The target is a BolA family transcriptional regulator from a Rhodobiaceae bacterium.

Target sequence: MTQVCQIIEQKLRDTYTPQYLHISDESHLHAGHSGARPEGETHFRVHMVAALFDAMNRIDRQRHVLDCLADELQGPVHALALKLQSPKEAEKT

Starting antibody Fv, with heavy chain (HC) and light chain (LC) each numbered sequentially: VH: QVQLVESGGGLVKPGGSLRLSCAASGFTLSSYAMTWIRQAPGQGLEWVSYILSYTSRTYYADSVKGRFTISRDNAKNSLFLQMNSLRVEDTAVYYCARLNDDNGLDVWGQGTTVTVSS VL: DIQMTQSPSSLSASVGDRVTITCRASQSVGDDLNWYQQKPGKAPKLLIYAASSLESGVPSRFSGSGSGTDFTLTISSLQPEDFATYYCQQLDVRMRFTFGQGTRLEIK

Modelled complex:
Amino acid sequence: MTQVCQIIEQKLRDTYTPQYLHISDESHLHAGHSGARPEGETHFRVHMVAALFDAMNRIDRQRHVLDCLADELQGPVHALALKLQSPKEAEKT
Amino acid sequence: QVQLVESGGGLVKPGGSLRLSCAASGFTLSSYAMTWIRQAPGQGLEWVSYILSYTSRTYYADSVKGRFTISRDNAKNSLFLQMNSLRVEDTAVYYCARLNDDNGLDVWGQGTTVTVSS
Amino acid sequence: DIQMTQSPSSLSASVGDRVTITCRASQSVGDDLNWYQQKPGKAPKLLIYAASSLESGVPSRFSGSGSGTDFTLTISSLQPEDFATYYCQQLDVRMRFTFGQGTRLEIK
């Protein structure tokens, strides 16, 4: 497990106490056609289910997570794909 | 039934100020993120600002940051845009719009025209 | 910052034609892409949200597809009321609204 991914996971678990959290490093998907060396740990996908989201609209959730991970987004993380659900929403799907 | 109505546009000289209002009916404005979008004559759509429902935090396009302030008054069910230090390039029709739960702008006002000219 | 590029910038078509308009993002935006229709002198109207979901009250001849960076709006059989300008829109990686430059659809 990489240092950036561990930092993201720790911050998200501490802030949201999620019922479900899955983080994928998708950096390899962005290097293939250019022939450029992948930078690693630059593109992440996050699927999180947390009770706190029940009170938030979609954009509130997205902004809240981006603010939580501000240091990583100023640094190594270039893109963050988010799937953020309340427990009720996760049960319906 | 759901409606947004903007007002407060007009002609103003560069360096001047205007306050735009947006009155909501048929829904509770504070339950939604609300936006201002503008469109210069003959041009496309440009985002200006939004205010979040849950945190009430505000965000601005770089072109207006420090000059414009978005706010809302829940008692009046109204959204506002205070525009200071206006420039000719701020000339546009200004729309308020509601953000739905899929980040789509599903309700728009008719727009109010701001003209910044000597 | 993410740029949204629409193609074509303008298009002439006849009533009954199948029309496609594309939108390309400079970086992946997942499924978080919306389409709007705007007629002269009017506010935009939401047509498609979440890349492919039809907004309530929008005719079924409109459809959206795509994910990631490449998205398409399709009008299966053009009607007289469909002559308008179409915009794609998304929230970029910094959660700023980004619109495409628009596609003007005209009567041939």

All structures and binding effects described here are computed estimates that await confirmation by experiment.

The first mutant combines HC S31G, D102E and N103Y with LC F97G. HC S31, in CDR-H1, makes a backbone hydrogen bond to target N57, while HC N103, in CDR-H3, rests against target R58 and hydrogen-bonds to Q62. HC D102 and LC F97 only graze target R58 and I59, respectively. The binder bearing these changes is predicted to stick far worse than the starting design, which remains the template. No reliable complex emerges. Losing the asparagine amide may matter, as may loosening the loops with glycines.

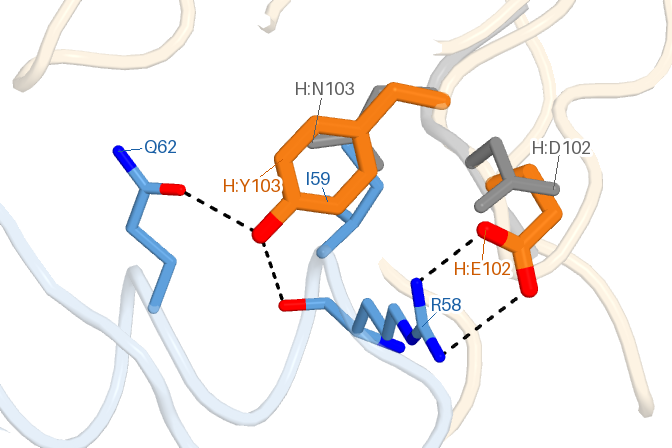
HC N103Y and D102E near target R58, I59 and Q62, with old side chains gray, new ones orange and target residues blue. Each close-up shows one of several predicted models, with close polar atoms joined by dashes; the description keeps to bonds found in a majority of the models.

The next mutant makes the CDR-H3 changes HC L99I and D101K. The leucine lies against target I59, and the aspartate brushes N57 and R58. With both changes in place, the binder is predicted to outperform the template, and it becomes the new one. HC I99 keeps the contact with target I59, HC K101 settles against N57, and HC S53 gains a backbone hydrogen bond to target D60. That gain in another loop suggests a subtle reseating of the antibody, though neither change can be credited alone.

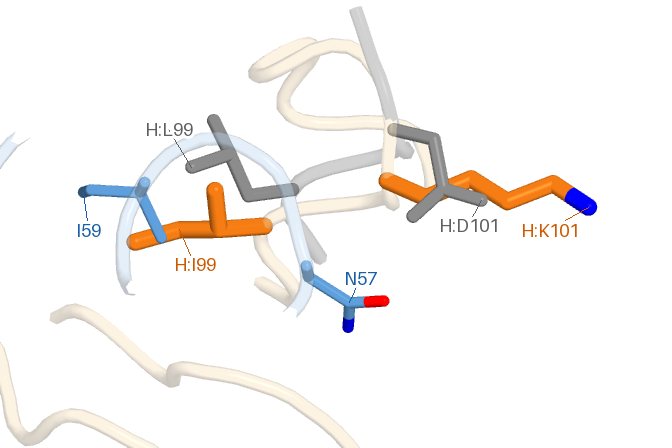
HC D101K and L99I beside target N57 and I59.

HC Y54H, K101R, D102E and N103D come together. HC Y54, in CDR-H2, covers target A55, M56 and D60. In CDR-H3, K101 meets target N57, D102 skims R58, and N103 hydrogen-bonds to Q62 and the I59 backbone. Carrying these changes, the modelled complex appears far less stable than the template's, and its geometry is uncertain. Aspartate resembles asparagine in shape but cannot donate a side-chain hydrogen bond, which is one plausible cost.

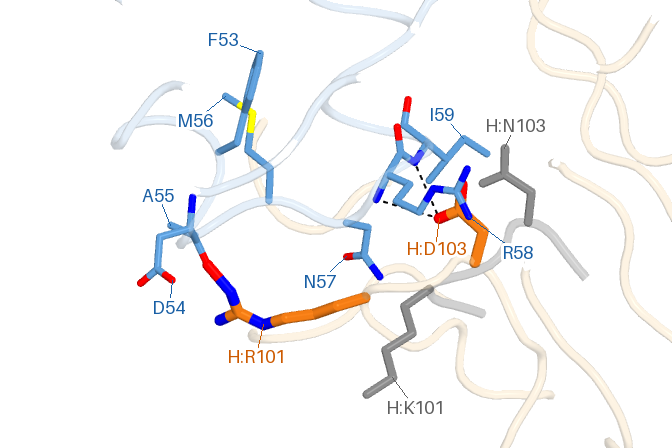
HC N103D and K101R with the target stretch from F53 to I59.

Another mutant pairs HC S53H with I99Q. The serine hydrogen-bonds to target D60 through both backbone and side chain, and the isoleucine contacts target I59. In the computational screen, this pair is predicted to weaken binding greatly. The new contacts cannot be assigned, but histidine removes a small hydroxyl suited to a carboxylate, and glutamine offers a polar group to a hydrocarbon surface. Either could be responsible.

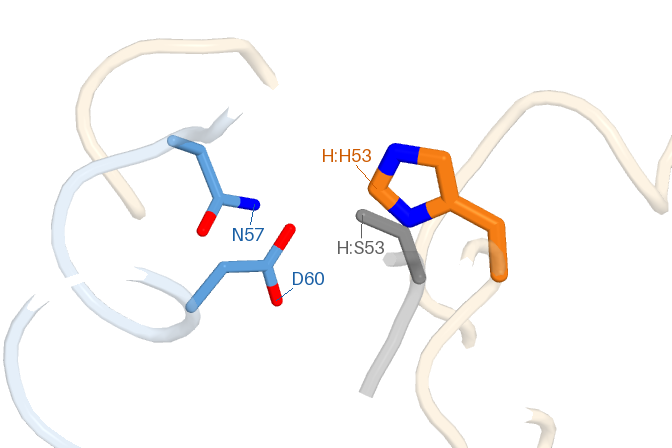
HC S53H near target N57 and D60.

HC Y50R, L52F and D102G are then combined with LC V93T. In CDR-H2, Y50 and L52 both press on target I59, with L52 also reaching R63. HC D102 lies at the fringe of target R58, and LC V93 at that of L66 and H78. This binder is expected to hold the target far less well than the template does, and it finds no dependable placement. Arginine may bring unwelcome charge near target I59 and R63, while phenylalanine may crowd them.

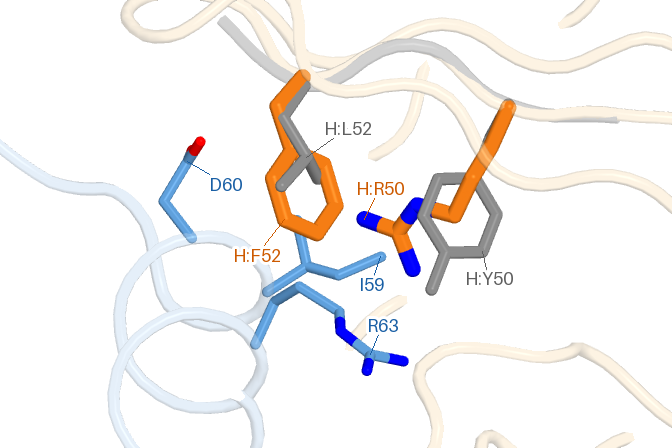
HC L52F and Y50R overlaid on the template's pose, with target I59, D60 and R63.

The following mutant carries HC L52G and N103W with LC R94S and M95N. Both HC residues touch target I59. In CDR-L3, R94 hydrogen-bonds to target R63 and the L73 backbone, and M95 lies across Q62, R63 and L66. So altered, the binder is computed to underperform the template by a wide margin. With no trustworthy structure the cause stays open, although stripping nonpolar contact from some sites while adding bulk at another probably spoils the fit.

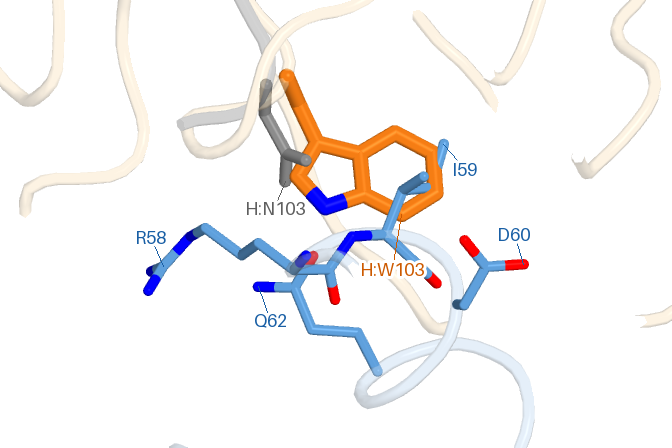
HC N103W overlaid on the template's pose, with target R58, I59, D60 and Q62.

Next come HC L52V and Y59V with LC R94Q and M95K. All the outgoing residues contact target R63, and HC Y59, in CDR-H2, hydrogen-bonds to both R63 and D67. Carrying this set, the predicted complex appears more stable than the template's, and the mutant takes over as template.

HC V52 now touches target I59, D60 and R63, and HC V59 stays against R63 without the tyrosine's hydrogen bonds. LC Q94 keeps the backbone bond to target R63 but loses the link to L73, while LC K95 lies along Q62 and L66. Elsewhere, HC R57 closes on target R63 despite their like charges, and LC L91 eases off I59. The smaller valines may let the target helix seat more comfortably, but the contacts alone do not explain the gain.

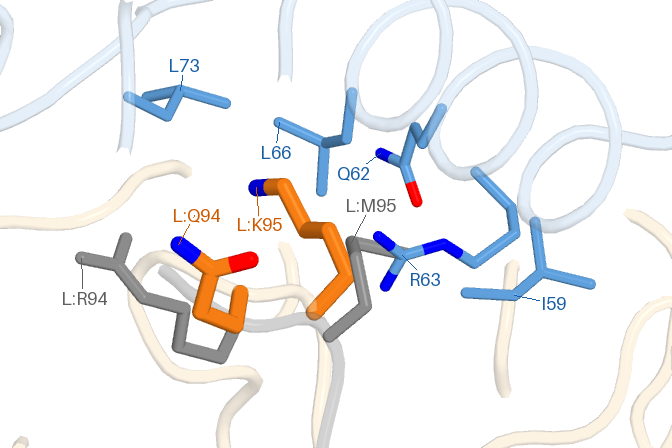
LC M95K and R94Q among target I59, Q62, R63, L66 and L73.

HC N103L is now paired with the reversion LC Q94R. The asparagine hydrogen-bonds to target Q62 and the I59 backbone, and the glutamine's backbone bonds to R63. The screen predicts that these changes weaken binding severely. The antibody shifts on the target: HC L103 still touches R58 and I59 but makes no hydrogen bonds, and LC D32 loses its bond to target Q62. LC R94 adds bonds to the target backbone at L73 and H78, apparently without compensating. Since earlier templates accommodated that arginine, the missing amide at HC 103 is the likelier cause.

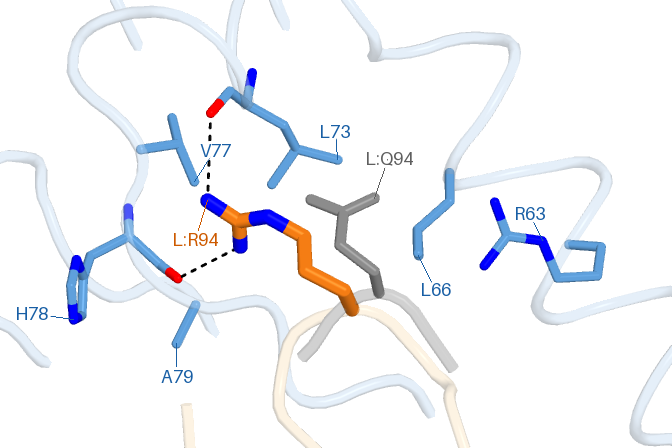
LC Q94R with target R63, L66, L73, V77, H78 and A79.

A further mutant joins HC N103W to LC L91Y. Besides its hydrogen bonds, the asparagine fits against target R58 and I59, whereas the CDR-L3 leucine only skims I59 and Q62. The binder bearing both aromatics is predicted to stick much more weakly than the template. No clear arrangement is found. The rings probably need more room than this area offers, and tryptophan cannot reproduce the amide's combination of donor and acceptor.

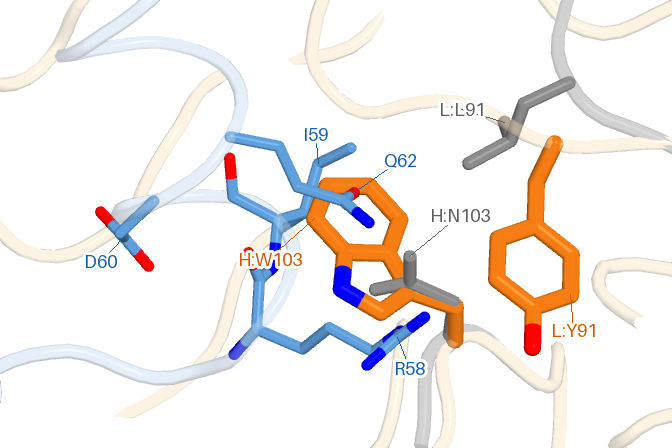
HC N103W and LC L91Y overlaid on the template's pose, with target R58, I59, D60 and Q62.

HC S53N and Y54V alter neighbours in CDR-H2. Both original residues hydrogen-bond to target D60, and the tyrosine also spreads over A55 and M56. With these changes in place, the binder roughly matches the template in predicted binding, and the template is kept. The backbone bonds to target D60 survive, while the serine's side-chain bond and the A55 contact disappear. HC K101 gains contact with target N57 and a backbone bond to R58. These gains may offset the losses, and recognition of D60 seems to rest mainly on the loop's backbone.

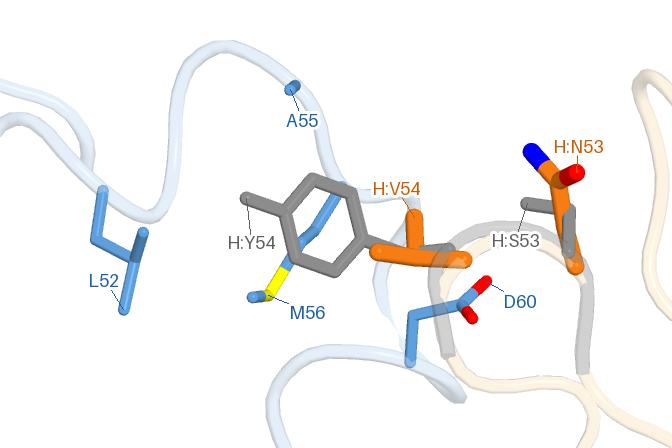
HC Y54V and S53N beside target L52, A55, M56 and D60.

HC Y54E and I99W are combined with LC V93I and K95G. HC Y54 sits on target D60 and LC K95 on Q62 and L66, while HC I99 lightly touches I59 and LC V93 brushes L66, H78 and A79. The computed complex appears much less stable than the template's and has no well-defined structure. Glutamate could repel target D60, though tryptophan's bulk and the missing lysine chain are also candidates.

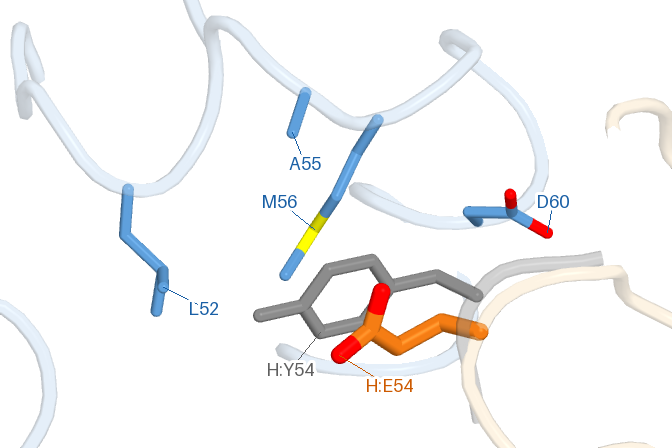
HC Y54E near target L52, A55, M56 and D60.

The changes HC R57F and LC D32S each replace a charged residue. HC R57, in CDR-H2, forms a salt bridge with target D67. LC D32, in CDR-L1, forms one with target R58 and hydrogen-bonds to Q62. In the screen, the pair is predicted to weaken binding sharply, leaving no credible binding mode. Neither replacement can form an ion pair, so lost charge complementarity is a reasonable explanation.

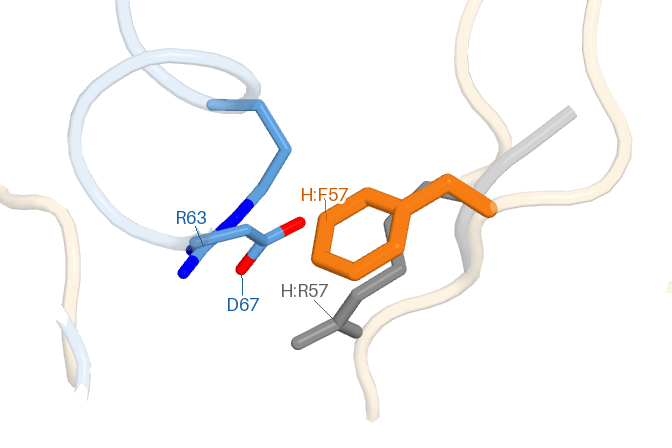
HC R57F overlaid on the template's pose, with target R63 and D67.

Another mutant carries HC Y32F and V52F. The CDR-H1 tyrosine scarcely reaches target N57, whereas the valine nestles among I59, D60 and R63. The binder bearing these phenylalanines is expected to grip the target far less well than the template. Its contacts are unresolved, but crowding at HC 52 seems more likely to matter than the loss of a peripheral hydroxyl.

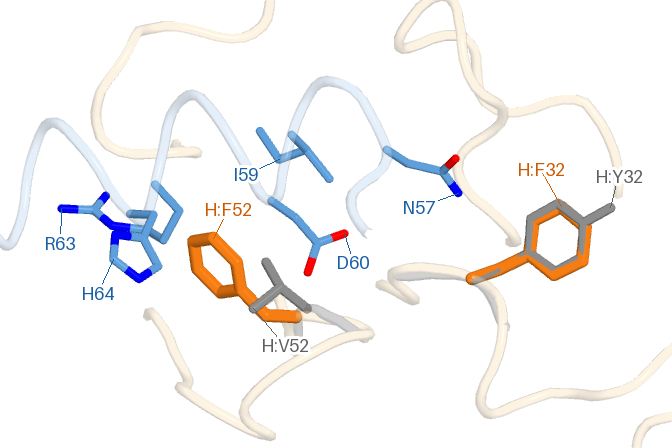
HC V52F and Y32F overlaid on the template's pose, with target N57, I59, D60, R63 and H64.

HC D102L and LC D32L replace aspartates near target R58, the former in glancing contact and the latter in a salt bridge. With both leucines in place, the binder is predicted to fall far short of the template. No convincing complex results, plausibly because the target arginine is left with hydrocarbon where it had countercharge.

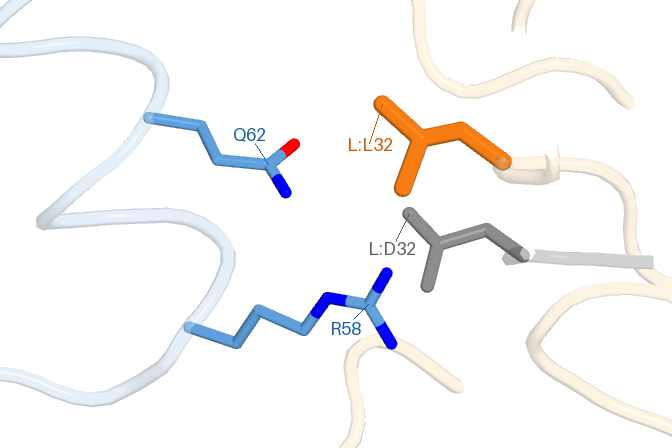
LC D32L beside target R58 and Q62.

HC Y54W and R57W put tryptophans into CDR-H2. The tyrosine covers target A55, M56 and D60, and the arginine lies along R63 while pairing with D67. Carrying these changes, the modelled complex appears far less stable than the template's, with no settled orientation. Added ring surface apparently cannot stand in for the salt bridge, and either indole may be too large.

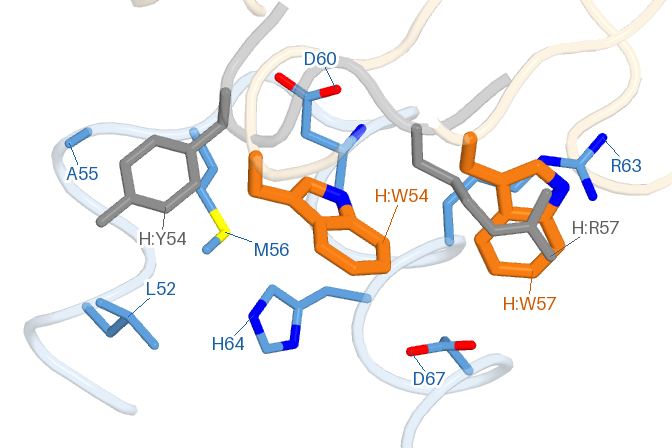
HC Y54W and R57W with target A55, M56, D60, R63 and D67.

HC R57F returns, this time with LC D32Y, replacing the partners of target D67 and R58. The screen predicts that the pair weakens binding greatly, and the new contacts remain uncertain. Serine, leucine and tyrosine at LC 32 differ widely but all lack charge, which suggests a shared cause, although each arrives with another change.

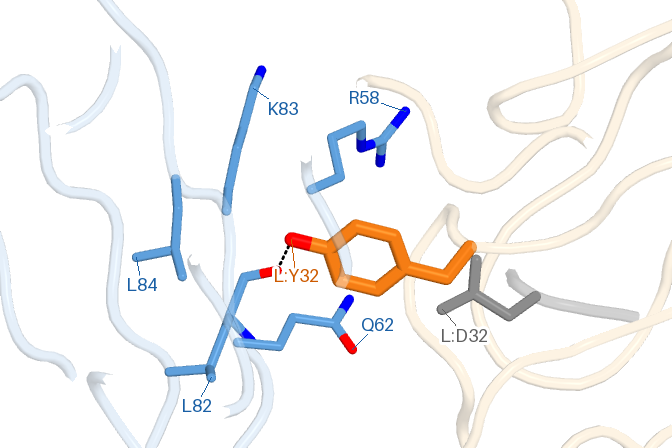
LC D32Y with target R58, Q62, L82, K83 and L84.

HC Y50K and V52Y are combined with LC D32E and L91Q. Both HC residues contact target I59 and R63, LC D32 pairs with R58, and LC L91 grazes I59 and Q62. This binder is predicted to stick far worse than the template and cannot be placed reliably. Glutamate preserves the charge at LC 32, so suspicion falls more on lysine near target R63 and another aromatic at HC 52, though the other changes may contribute.

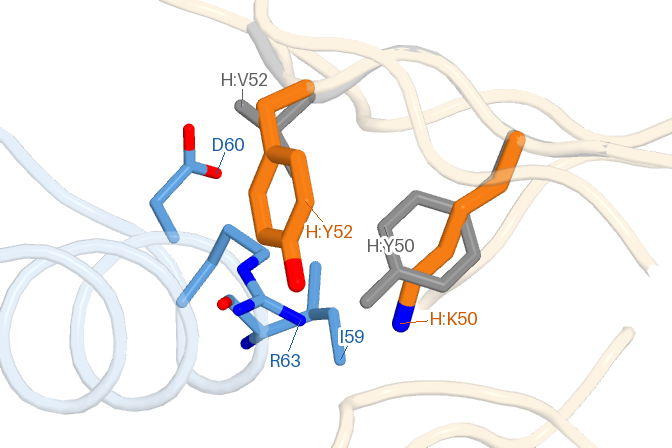
HC V52Y and Y50K overlaid on the template's pose, with target I59, D60 and R63.

The best design overall carries HC L52V, Y59V, L99I and D101K with LC R94Q and M95K, and is predicted to bind far better than the starting antibody.

Final sequence: VH: QVQLVESGGGLVKPGGSLRLSCAASGFTLSSYAMTWIRQAPGQGLEWVSYIVSYTSRTVYADSVKGRFTISRDNAKNSLFLQMNSLRVEDTAVYYCARINKDNGLDVWGQGTTVTVSS VL: DIQMTQSPSSLSASVGDRVTITCRASQSVGDDLNWYQQKPGKAPKLLIYAASSLESGVPSRFSGSGSGTDFTLTISSLQPEDFATYYCQQLDVQKRFTFGQGTRLEIK

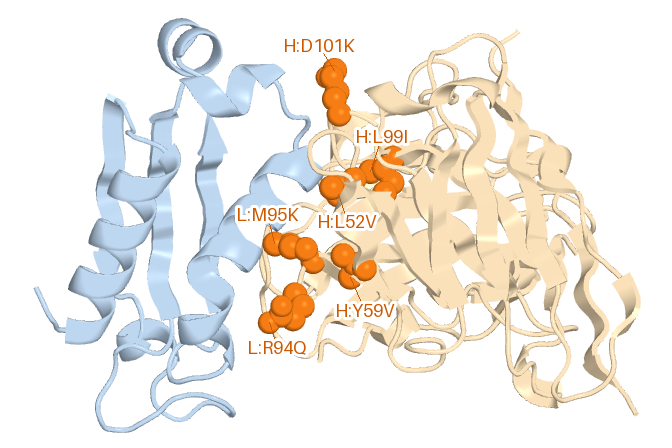
The whole final complex, with the target pale blue, the binder pale orange and side chains that differ from the start as orange spheres.

The predictions favor a binder that fits closely along the target helix from R58 to D67. Around target I59 and R63, they favor tyrosine at HC 50 and compact aliphatic side chains at HC 52, 59 and 99. Target D60 is held by the backbone of HC 53 and 54, where serine with tyrosine and asparagine with valine serve about equally. The small amide of HC N103 suits target Q62 and the I59 backbone. Opposite charges meet both ends of the helix, with LC D32 facing R58 and HC R57 facing D67. LC Q94 adds a backbone bond to target R63, and the long chain of LC K95 covers Q62 and L66.

The predictions disfavor aromatics at HC 52, positive charge at HC 50, negative charge at HC 54, replacement of HC N103 and removal of either salt bridge. Because every mutant carries several changes, these preferences are inferred from combinations, and they are firmest where the same pattern recurs.